The target is a DksA C4-type domain-containing protein from Candidatus Diapherotrites.

Target sequence: MDEWERRKLDMIRRGHKNRVEYLESLKEKVLPSQIKRIQQNDKSVKKDLVLAHWMDWDTLYEWSQTLKVNAKGADCILCDKEMPNGMTINDKFVCENCFLKIKNME

Starting minibinder sequence: GKKKVKFEYLSGMEFLNKKELEILRKEEISEEELEKIYEKAKKRTLRKAKKYLKEMGKYSEKEIKRKLKGMKELYELYMEKSLKEFRKMLKQ

In silico complex, binder last:
Amino acid sequence: MDEWERRKLDMIRRGHKNRVEYLESLKEKVLPSQIKRIQQNDKSVKKDLVLAHWMDWDTLYEWSQTLKVNAKGADCILCDKEMPNGMTINDKFVCENCFLKIKNME
Amino acid sequence: GKKKVKFEYLSGMEFLNKKELEILRKEEISEEELEKIYEKAKKRTLRKAKKYLKEMGKYSEKEIKRKLKGMKELYELYMEKSLKEFRKMLKQ
Repeated sequence: MDEWERRKLDMIRRGHKNRVEYLESLKEKVLPSQIKRIQQNDKSVKKDLVLAHWMDWDTLYEWSQTLKVNAKGADCILCDKEMPNGMTINDKFVCENCFLKIKNME
Repeated sequence: GKKKVKFEYLSGMEFLNKKELEILRKEEISEEELEKIYEKAKKRTLRKAKKYLKEMGKYSEKEIKRKLKGMKELYELYMEKSLKEFRKMLKQ
């Protein structure tokens, strides 16, 4: 049993199953580059995140160790380039570069 | 009245601007208020995406329309997942 599994079970035992569900959904809501920095134990990324009040760093770190961020690239629907990082829902992928350029447009 | 809770939540809000994020961080909100924030963010994001695609100068108007439809669908699925989590908070 890995460390994340132990923490997950402990949260459930303490009555915090909703926090486990939140964490399991978190990968769709954090940029791949931010996940990678968390995996590398780079606490400075916290300045760039909006986290639930109960989230401590060790929990975030252990959760991140369960994720594959760079497993494969995909074609971005906006720029048509094969890109390593981005957001995917169903079969639609928008790369992080396009996402950030749109977010910062104006 | 309308049930309100403080949103215990996260960074998927990257579609939201600074003002919208401050509201979610500081205030208790209702489901209706969150839906309004997400709808405004959707309209803003699609307007910016259209401008971005036009400025790239690579795509016809038909291609831009297709790409914006894809972006809209992606954003709407994201919203649905976030609203589902928010509704769980309201039941607590």

All structures and binding effects described here are computed predictions rather than measurements.

In the model, L10M, R25N and E73D together leave the binder about as good at binding as before, so the starting sequence remains the working design. N25 gains hydrogen bonds to the backbone of target L49 and L51, but M10 leaves target L26 and the shorter D73 loses the salt bridge to target K92. These changes may offset one another.

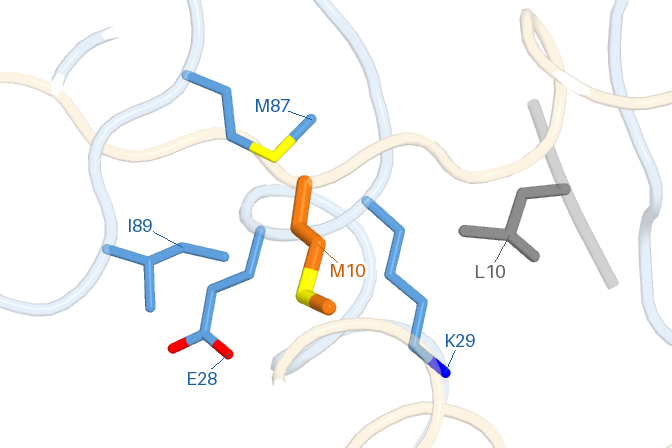
L10M near target E28, K29, M87 and I89, with the old side chain gray, the new one orange and target residues blue. Here and below, any dashes link polar atoms that lie close in one sampled model; the discussion ignores those that don't recur across predictions.

Swapped into the working design, R25D, E55W and K67L greatly impair predicted binding. No reliable complex emerges, so the new contacts are unknown. Leucine cannot reproduce the salt bridge from K67 to target D80, which is one possible cause.

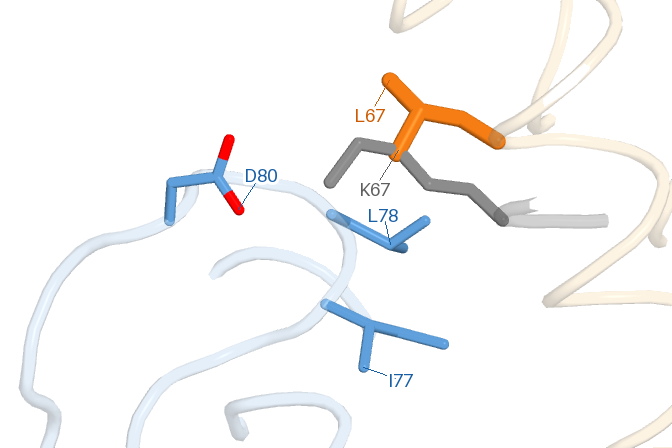
K67L with target I77, L78 and D80.

Should L10M, E55M and K81R be adopted, the target is expected to be held about as tightly, and they are set aside. M10 extends its contacts from target L26 to Y22, V50 and L51, M55 settles against target M105, and R81 preserves the salt bridge to target E28. The added contacts bring no evident benefit.

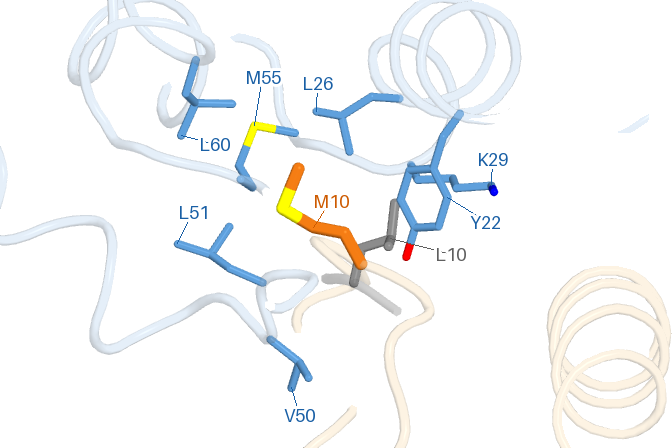
L10M among target Y22, L26, V50 and L51.

The binder is next changed by E14Q. Predicted binding improves, and the edit is carried forward. Q14 retains the contacts with target L31, F99 and K103, while adding packing against M87 and a hydrogen bond to the K29 backbone. A neutral amide may suit this partly nonpolar site because it is easier to bury than a carboxylate and can donate a hydrogen bond.

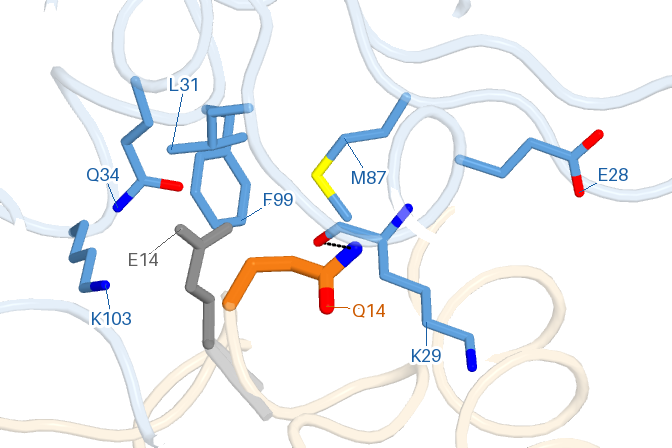
E14Q with target K29, L31, M87, F99 and K103.

In the Q14L mutant, modelled binding is weaker than in the working design. Leucine maintains none of glutamine's contacts, which suggests that removing the charge is insufficient and that the amide itself contributes.

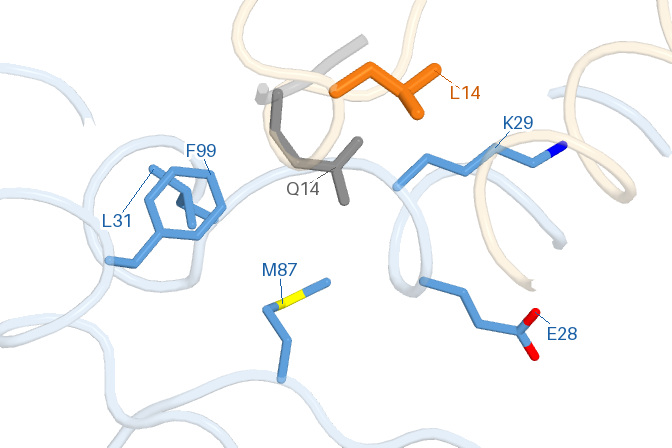
Q14L near target K29, L31, M87 and F99.

In the model, K67V, L74V and L77K leave the binder far worse at binding. V67 loses the salt bridge to target D80 and the hydrogen bonds to the I77 and L78 backbone. V74 reaches target I89 but no longer K92 or V94, and K77 only grazes target N90. Two neighbouring anchors of the third helix probably loosen together.

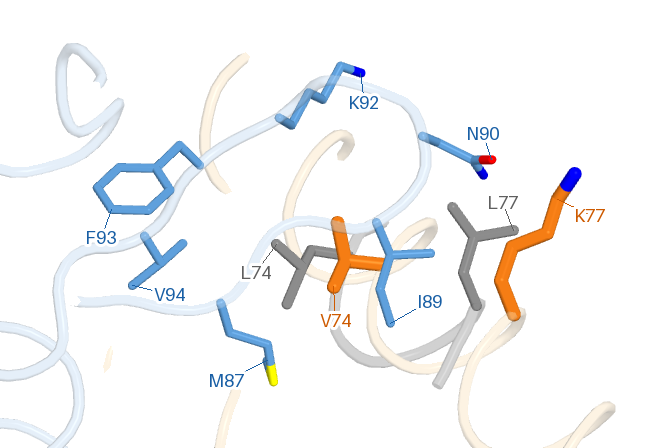
L74V and L77K with target I89, N90, K92 and V94.

Introduced into the working design, S11Q, A49S and Y52M impair predicted binding. Position 11 remains marginal, while S49 largely loses alanine's contact with target I102. M52 keeps tyrosine's target partners, C98, K101, I102 and M105, and adds L78. The cost may lie in serine's polarity or the missing aromatic ring.

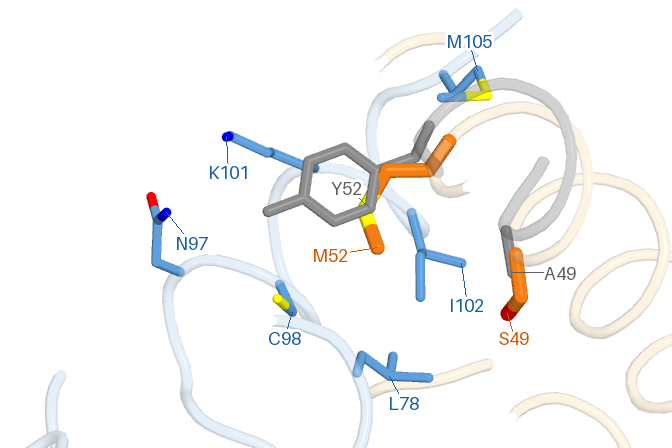
Y52M and A49S with target L78, C98, K101, I102 and M105.

With F7A, E8K and Y9T, the target is expected to be held more tightly, and all three join the working design. Position 7 stays peripheral, and K8 lies against target Y22 and A52 as glutamate did. T9 gives up target V30 and L49 but keeps the backbone pairing with V50, and its hydroxyl bonds to Y22 and the V50 backbone. A small polar residue may seat this loop better, although its effect is not isolated.

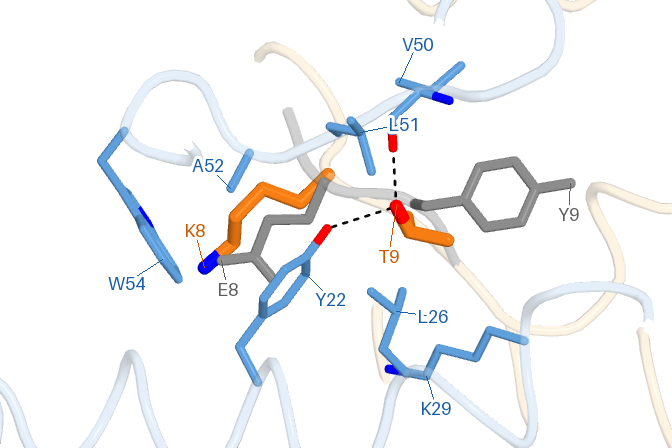
Y9T and E8K with target Y22, L26, K29, V50 and A52.

The binder is then changed by F15L, R25Y and Y52I. A large predicted impairment follows, with no dependable bound arrangement. The edits remove the rings that rested on target M87 and F99 and on the helix bearing I102, along with arginine's hydrogen bonds to the target K47 and L49 backbone. Any of these losses could contribute.

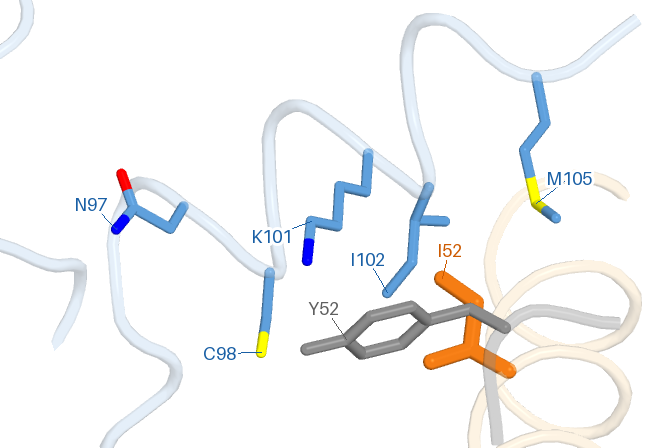
Y52I with target C98, K101, I102 and M105.

In the mutant carrying Y52S, Y59M and Y78I, computed binding is far weaker than in the working design, and the binder again cannot be placed reliably. Besides the packing of Y52, the edits remove hydroxyls that bonded Y59 to target L78, C79 and D80, and Y78 to target T88. The replacement side chains at 59 and 78 cannot donate such bonds.

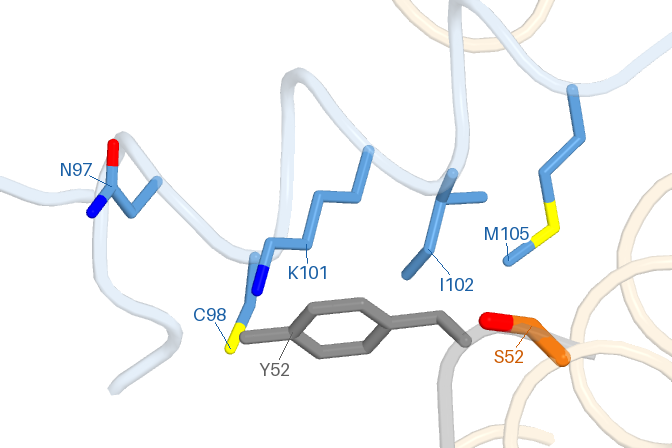
Y52S with target C98, K101, I102 and M105.

In the model, R25W alone appears to leave the binder worse at binding. Tryptophan lies against target V50 but forfeits the hydrogen bonds to the K47 and L49 backbone. These carbonyls seem better served by a flexible donor than by a bulky ring.

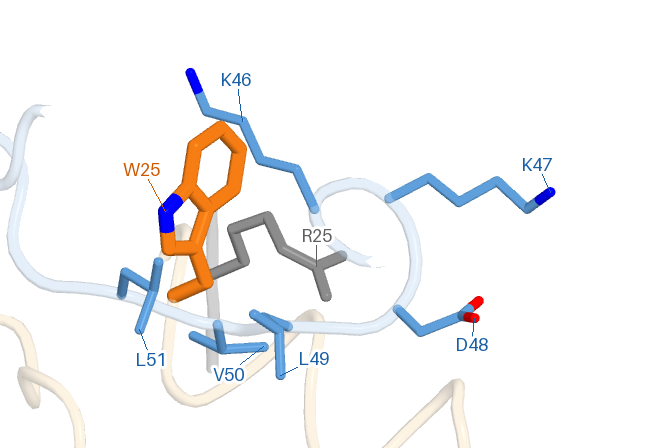
R25W beside target K47, L49 and V50.

Swapped into the working design, T9S, F15W and Y59R reduce predicted binding. S9 keeps threonine's hydrogen bonds but loses target L26, and W15 meets the same partners as phenylalanine. R59 forms a salt bridge with target D80 but loses the bond to C79, while binder E63 comes close to the like-charged D80. Lost contacts and repulsion may outweigh the new ion pair.

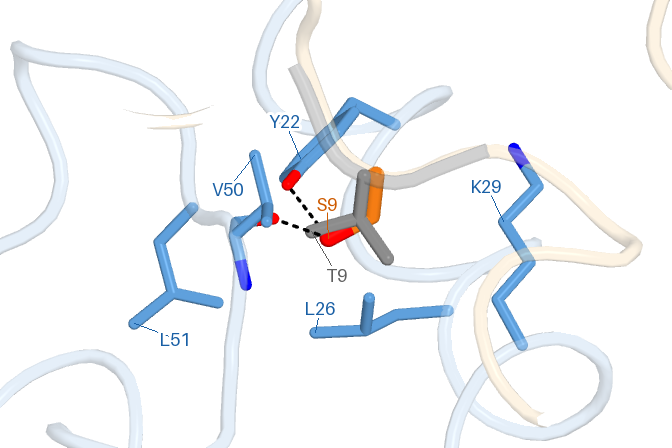
T9S with target Y22, L26, K29 and V50.

Should Y78M be adopted, the target is predicted to be held more weakly. Tyrosine covers target M87, T88 and I89 and hydrogen-bonds to the T88 backbone, whereas methionine reaches only I89. This single edit suggests that the site rewards a broad ring with a polar tip.

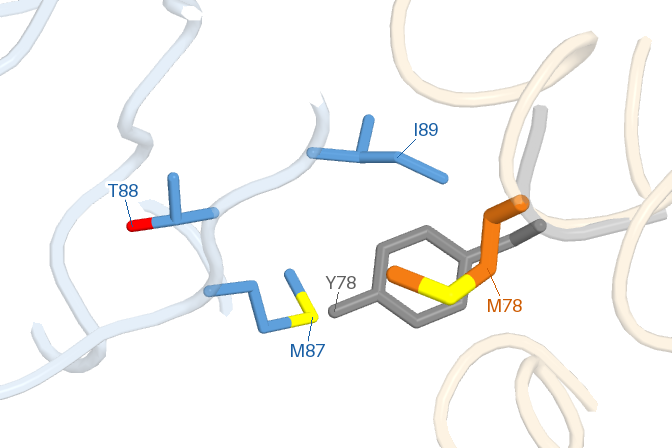
Y78M with target M87, T88 and I89.

The binder is changed by L16K, and predicted binding declines. The backbone hydrogen bond from position 16 to target K103 disappears, the binder shifts, and its K8 and T9 lose contacts. Since the bond involved the main chain, leucine may act indirectly by holding the loop in shape.

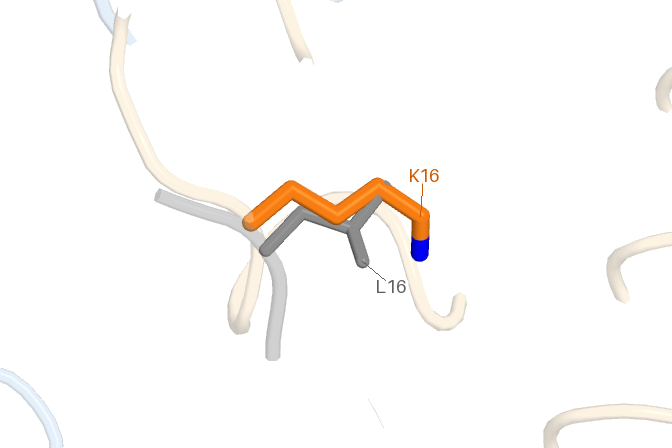
L16K, with no target residue near enough to be drawn.

In the mutant combining R25K, K51I and E85Y, modelled binding is weaker than in the working design. K25 preserves the bonds to the target K47 and L49 backbone. I51 still meets target M105 but loses a hydrogen bond to E106, and Y85 only skims target Y22 and K29. Binder K8 and Q14 also lose contacts, leaving the cause unresolved.

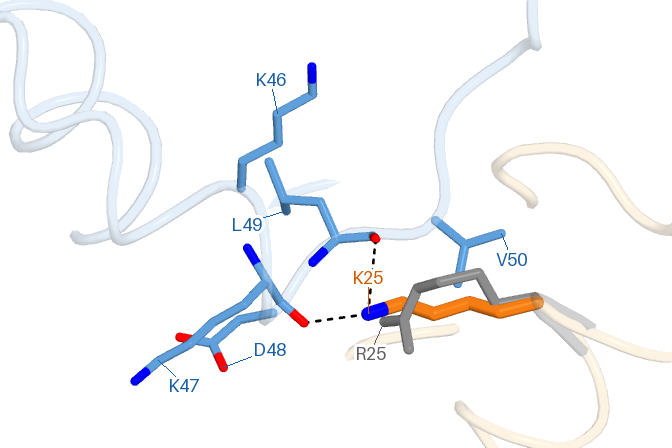
R25K beside target K47, L49 and V50.

In the model, Y75S, L77D and S82G appear to make the binder better at binding, and all three are carried forward. Positions 75 and 82 have no persistent target contact before or after. D77 stays against target I89 while gaining a hydrogen bond to N90 and a salt bridge to K92, which binder E73 relinquishes. Aspartate plausibly suits this polar edge, although the other edits may contribute indirectly.

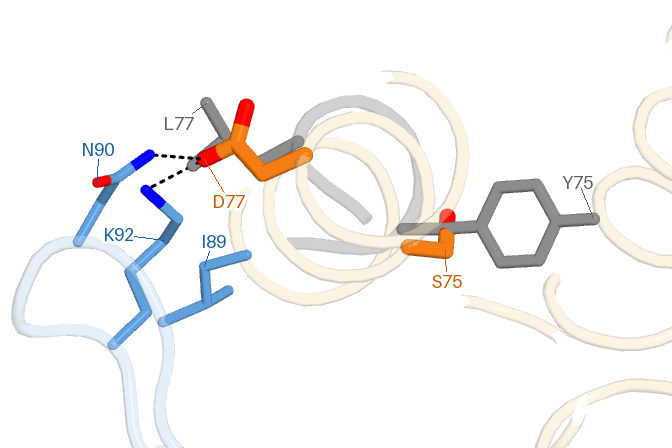
L77D and Y75S with target I89, N90 and K92.

Placed in the working design, T9H scarcely alters predicted binding and is not retained. Histidine keeps the pairing with target V50 and the packing against L26 and K29, exchanging a side-chain bond to Y22 for one to the K29 backbone. The position seems to accept different polar residues that preserve this packing.

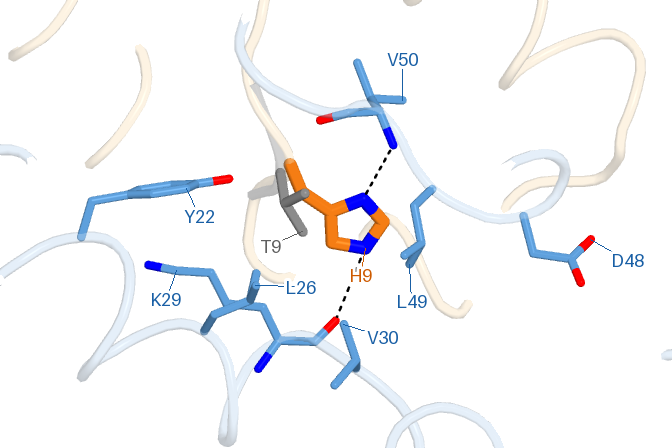
T9H with target Y22, L26, K29, L49 and V50.

Should L16S, K51R and Y78R be adopted, the target is expected to be held far more weakly. Yet S16 keeps the backbone bond to target K103, R51 adds a bond to target E106, and R78 still engages target M87, T88 and I89. Binder L21 loses target D48 and V50, but the contacts do not readily explain so large a decline.

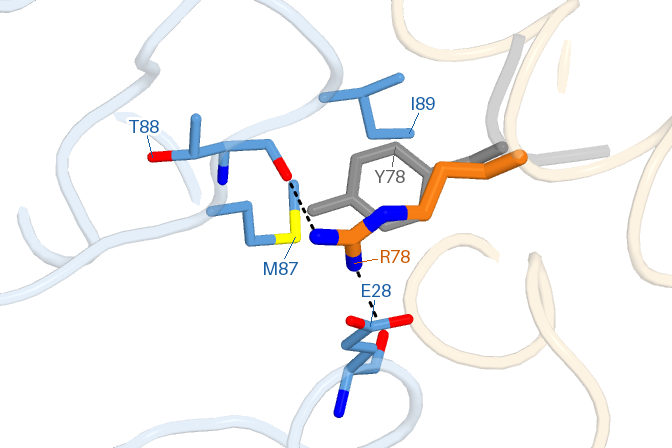
Y78R with target E28, M87, T88 and I89.

The best design overall carries F7A, E8K, Y9T, E14Q, Y75S, L77D and S82G, and is predicted to bind far better than the starting sequence.

Final sequence: GKKKVKAKTLSGMQFLNKKELEILRKEEISEEELEKIYEKAKKRTLRKAKKYLKEMGKYSEKEIKRKLKGMKELSEDYMEKGLKEFRKMLKQ

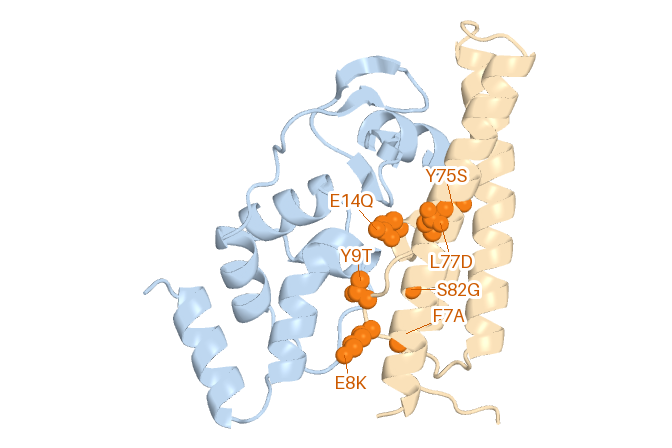
The final complex, with the target pale blue, the binder pale orange and side chains that differ from the start as orange spheres.

For this target, the predictions favor a binder loop that combines hydrogen bonding with packing: threonine or histidine at 9 beside target L26 and V50, glutamine at 14 between target K29 and F99, and F15 and L16 retained. A donor such as arginine suits binder position 25, facing the target backbone at K47 and L49. Tyrosine is favored at 78, over target M87 to I89.

Combined edits give less direct support to binder Y52 and A49 against target I102, Y59 and K67 around target D80, L74 against target I89 and V94, and D77 beside target N90 and K92. The predictions disfavor leucine at 14, lysine at 16, tryptophan at 25, shorter side chains at 67 and 74, and replacement of the tyrosines at 52, 59 and 78.